# Shaping a nanobody against Immunity protein 50

An arginine, long and positively charged, sits on a strand of Immunity protein 50 from Cytophagales, at a site that also takes in helix and loop residues. Here a nanobody is altered against that site, and each variant is made from and compared with the best design so far. Every structure and outcome comes from computer prediction, with nothing measured in the laboratory.

Target, possibly one domain of the protein: MEIELEELLSNYVVGDGQISTLKINLDYHDDSKSTTTVELFIRKRAKKDKLEKCKIELQFEKVIEVGISEDFGSSYYSDITLVKQENGSYYFSLDPYGNTGQPHADDNLVITAKSLYIHIEGKKAASDIKS

Starting nanobody: QVQLQESGGGLVQAGGSLRLSCAVSGISISTGPVYWYRQAPGKQRELVAIISKDDETLYADSAKGRFTISRDNTKNTVYLQMDNLKPEDTAVYYCNARNVFGSYWGQGTQVTVSS

Residues are numbered sequentially along each chain, not by an antibody scheme.

## Variant 1

What does T57E/N99D/S103G do to the starting design?

It ranks far lower, and no reliable pose emerges. Binder T57 in CDR2 only grazed target D49. In CDR3, N99 brushed target L9 and L82, while S103 shared a backbone hydrogen bond with target G101. New negative charges beside an aspartate and two leucines may be unwelcome, but no change is isolated.

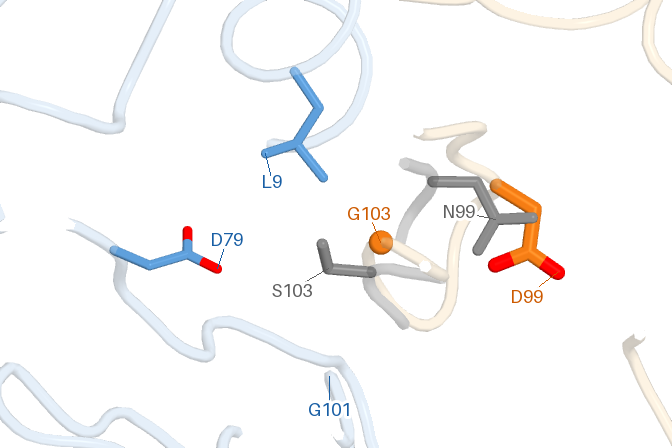
S103G and N99D, laid onto the earlier pose near target L9, D79 and G101, with old side chains gray, new ones orange and target residues blue. These views use one predicted model apiece and draw its polar contacts as dashes; a bond that most other predictions lack is treated as absent in the text.

## Variant 2

How does Y59A/V100K fare?

Affinity is expected to fall sharply, with no dependable pose. Binder Y59 in CDR2 hardly reached target D49, whereas V100 in CDR3 rested against target L5, E6 and L9 and bonded backbone to backbone with K84. A long, charged lysine may fit that partly greasy helix surface badly.

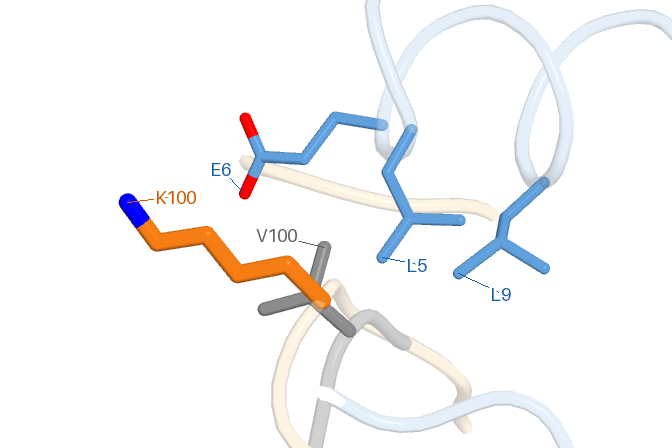
V100K beside target L5, E6 and L9.

## Variant 3

What follows from P33L/E56D/Y59R?

This variant ranks higher and becomes the best design so far. Binder R59 gains a salt bridge and a backbone hydrogen bond to target D49. In CDR1, L33 keeps proline's contact with target S10 and trades L9 for R45, while Y35 settles against target V13. These gains apparently outweigh two lost salt bridges: the shortened residue 56 to target R45, and the binder's own framework R45 to target D16.

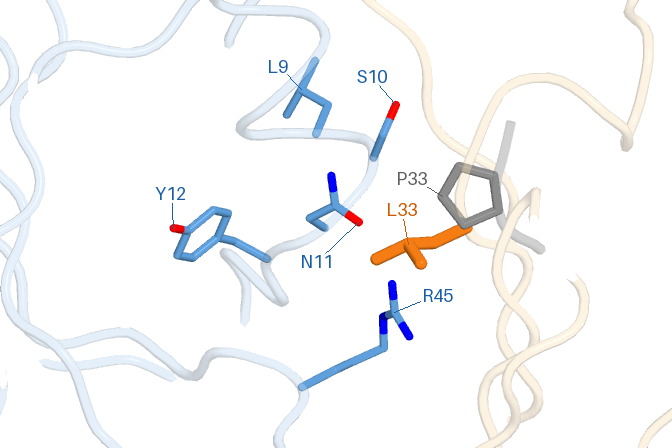
P33L with target L9, S10, N11, Y12 and R45.

## Variant 4

Where does G32H/I50V/R98V rank?

It ranks far lower and cannot be placed with confidence. Binder G32 and I50 only skimmed target S10 and V13, respectively. R98 in CDR3 lay against target L9 and V14, formed a salt bridge with D79 and hydrogen-bonded to the I80 backbone. Valine cannot make those polar bonds, though the bulk added at 32 could also be responsible.

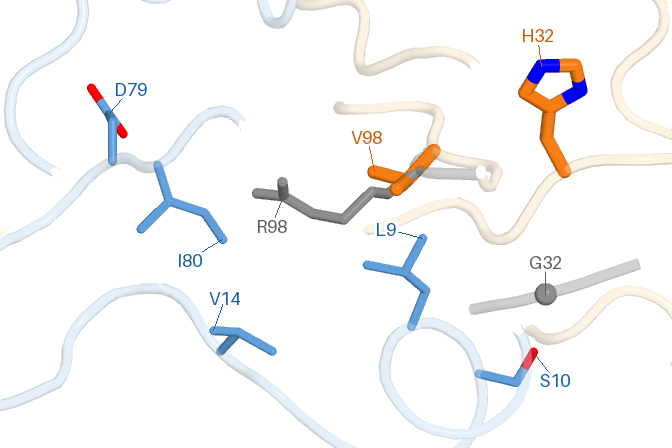
R98V and G32H near target L9, S10, V14, D79 and I80.

## Variant 5

What is the effect of L33Y/T57K/V100N?

It is expected to reduce affinity greatly, and the pose becomes uncertain. Binder L33 lay against target S10 and R45, T57 just reached target D49, and V100 met target L5, E6 and K84. Tyrosine may crowd the first spot, or asparagine may suit the helix poorly.

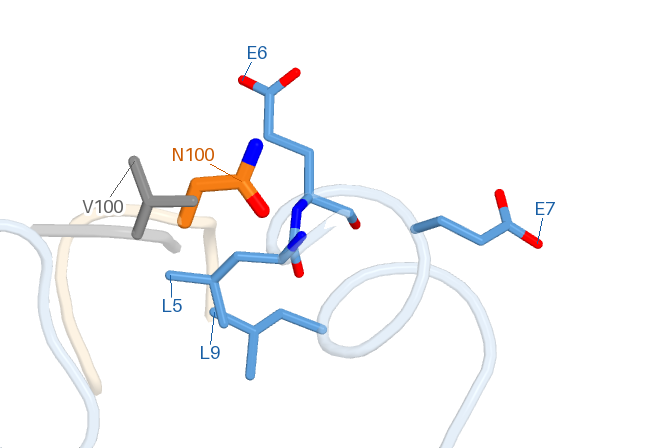
V100N laid onto the earlier pose near target L5, E6, E7 and L9.

## Variant 6

How does L58Y/R98L compare?

It ranks higher, and both changes carry forward. Binder Y58 in CDR2 covers target D49, K50 and L51, as leucine did. L98 gives up arginine's bonds and only brushes target L9, but binder R45 now pairs with target D79. Binder S52 and D54 also engage target R45, by packing and a salt bridge, as L33 leaves it. Removing one arginine may have freed D79 for another.

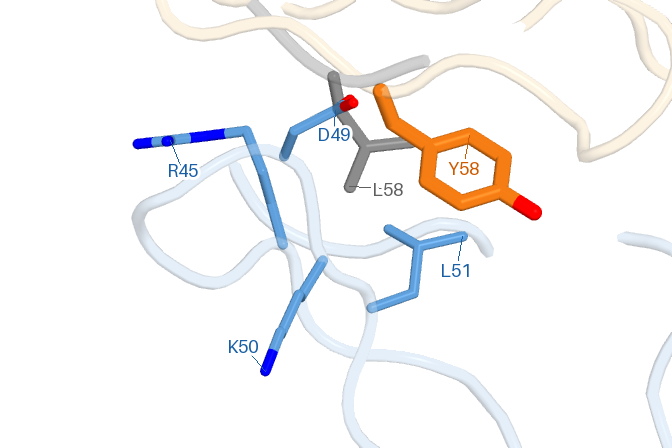
L58Y with target R45, D49, K50 and L51.

## Variant 7

What happens with V100S/F101S?

The ranking is essentially unchanged, so neither change is kept. Binder S100 preserves valine's contacts with target L5, E6 and K84 and adds a hydrogen bond to E6. S101 makes a backbone hydrogen bond to target Q102, which phenylalanine only grazed, while binder D54 loses its salt bridge. Neither CDR3 position seems to require a hydrophobic side chain.

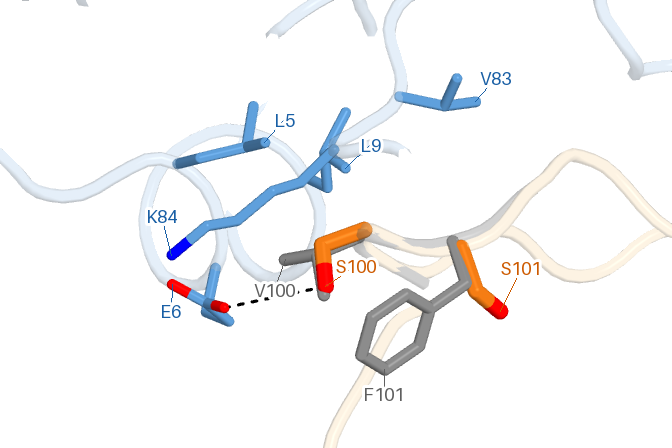
V100S and F101S near target L5, E6, L9, V83 and K84.

## Variant 8

What comes of F101L/S103T?

Predicted affinity holds about level, and the best design so far stays. Binder L101 makes a backbone hydrogen bond to target Q102, and T103 keeps serine's packing and backbone bond with target G101. Main-chain bonding probably explains the tolerance for these side chains.

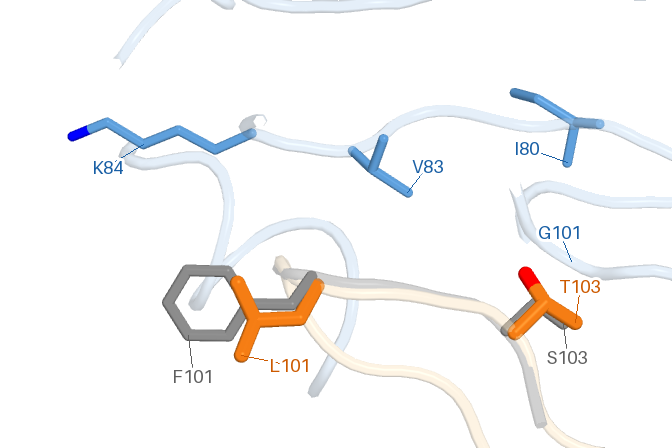
S103T and F101L near target I80, V83, K84 and G101.

## Variant 9

How does R59Y/S103G turn out?

It is expected to enhance affinity and becomes the best design so far. Binder Y59 loses arginine's bonds to target D49, and G103 retains only its backbone bond to target G101, so the gain seems to lie elsewhere. Binder Y35 and framework Y37 now hydrogen-bond to the backbones of target V14 and S78, respectively. L33 leaves target S10 and takes over V13 from Y35, while D56 loses a salt bridge to target R45. Evidently G103 alone does not explain variant 1.

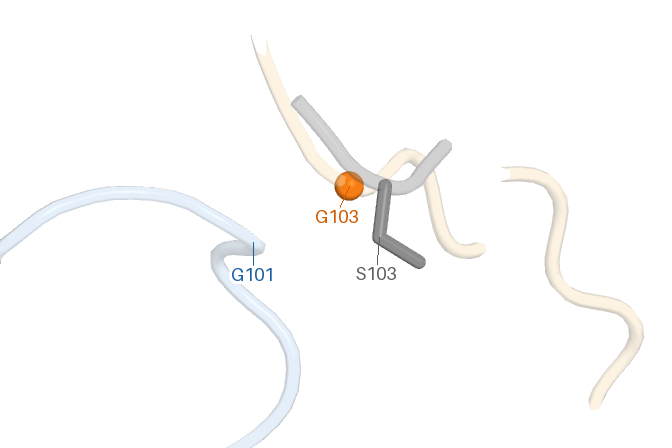
S103G beside target G101.

## Variant 10

What does D54Y/D55H do in CDR2?

The variant ranks far lower. Binder Y54 leans on target R45 where aspartate formed a salt bridge, and H55 loses a faint contact with target D49. Binder D56 picks up the bridge, but Y58 slips off target D49 and K50. Removing two acids beside an arginine may unsettle the loop, although losing D54's bridge was tolerated in variant 7.

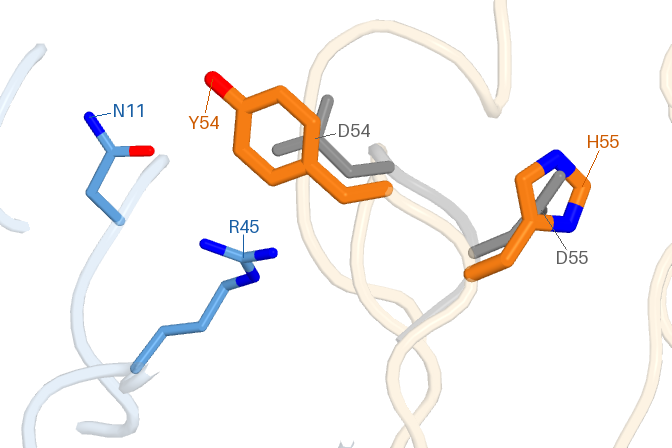
D54Y and D55H near target N11 and R45.

## Variant 11

What is the result of V100G/G103R?

A steep drop in affinity is predicted, with no trustworthy pose. Both CDR3 positions made backbone bonds, 100 to target K84 and 103 to target G101. Glycine removes the side chain that met target L5 and E6, and arginine may be too large at 103.

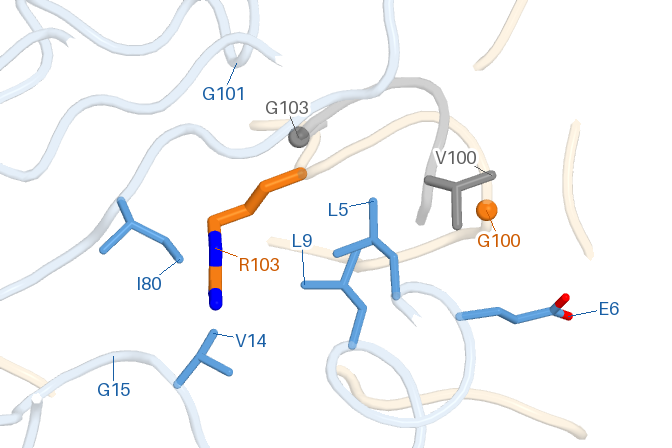
V100G and G103R laid onto the earlier pose near target L5, E6, L9, V14, G15, I80 and G101.

## Variant 12

How does D56N/Y58D rank?

It comes out about even and is not adopted. Binder N56 removes a like-charge approach to target D49 and hydrogen-bonds to the backbones of K48 and D49. Binder D58 gives up tyrosine's contacts with target R45, D49 and K50, but keeps L51 and forms a salt bridge with R43. Polar gains plausibly offset the lost packing.

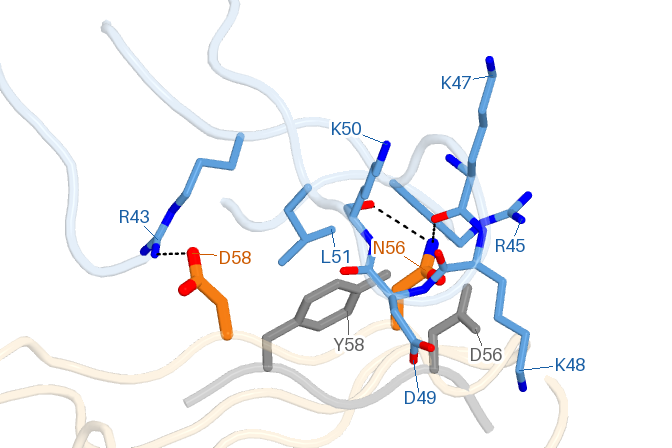
D56N and Y58D among target R43, R45, K47, K48, D49, K50 and L51.

## Variant 13

What follows from L33F/S52Y?

It ranks much lower, and its placement is unreliable. Binder L33 nestled against target Y12 and V13, and S52 in CDR2 against target R45. There may be no room for an aromatic ring at one or both positions.

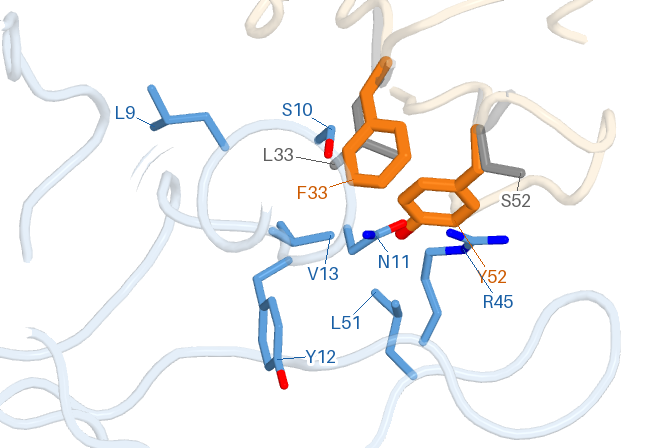
L33F and S52Y laid onto the earlier pose near target L9, S10, N11, Y12, V13, R45 and L51.

## Variant 14

How does Y58M/N99K fare?

This pair is expected to reduce affinity severely, and no convincing pose appears. Binder Y58 spanned target R45 and D49 to L51, while N99 lightly touched target L9 and L82. Since 58 has accepted quite different side chains, a charge beside those leucines is the likelier problem, echoing variant 1.

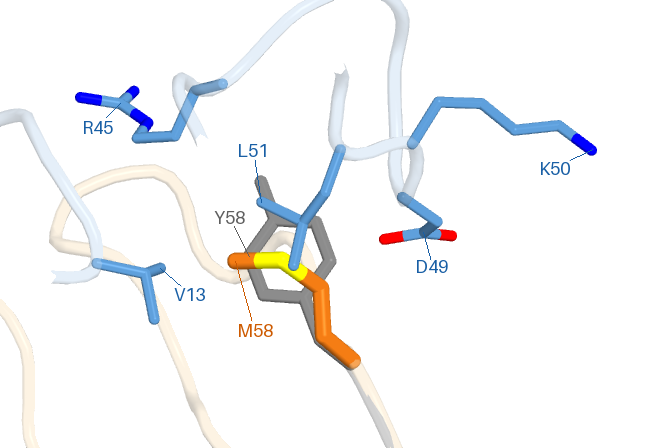
Y58M laid onto the earlier pose near target V13, R45, D49, K50 and L51.

## Variant 15

What happens with D56A/Y58N?

It ranks lower and is set aside. Binder A56 only skims target R45 and D49, losing aspartate's contact with K48. Binder N58 keeps target L51 and hydrogen-bonds to R43. Without the salt bridge and residue 56 hydrogen bonds of variant 12, too little seems to replace tyrosine's broad contact.

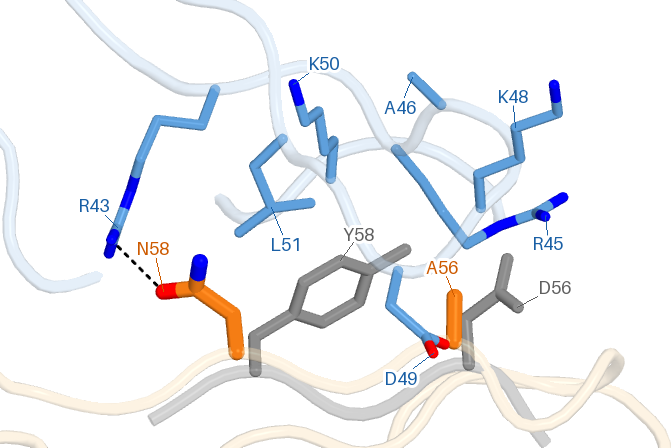
Y58N and D56A among target R43, R45, A46, K48, D49, K50 and L51.

## What this target wants

The best design is variant 9, carrying P33L/E56D/L58Y/R98L/S103G, with position 59 back to tyrosine. It ranks far above the start and has a confidently predicted interface.

Final nanobody: QVQLQESGGGLVQAGGSLRLSCAVSGISISTGLVYWYRQAPGKQRELVAIISKDDDTYYADSAKGRFTISRDNTKNTVYLQMDNLKPEDTAVYYCNALNVFGGYWGQGTQVTVSS

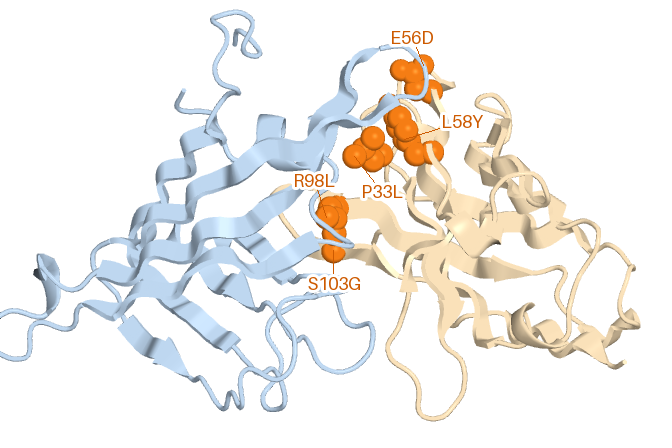
The final complex, with the target pale blue, the binder pale orange and side chains that differ from the start as orange spheres.

In CDR1 and CDR2, the predictions favor leucine at 33 against target Y12 and V13, and small S52 and acidic D54 beside target R45. Binder 58 does well as a tyrosine across target R45 and D49 to L51, or as an aspartate reaching R43 when paired with N56.

In CDR3, they favor leucine at 98 near target L9, a compact valine or serine at 100, and a small residue at 103, with backbone bonds to target K84 and G101. Position 101 is permissive. Binder Y35 and Y37 supply hydrogen bonds to the target backbone, and framework R45 pairs with target D79.

The predictions disfavor variants with charges at binder 57 or 99, aromatics at 33 or 52, lysine, asparagine or glycine at 100, arginine at 103, or both acids removed from 54 and 55. Each of these came with other changes, so the individual causes remain inferences.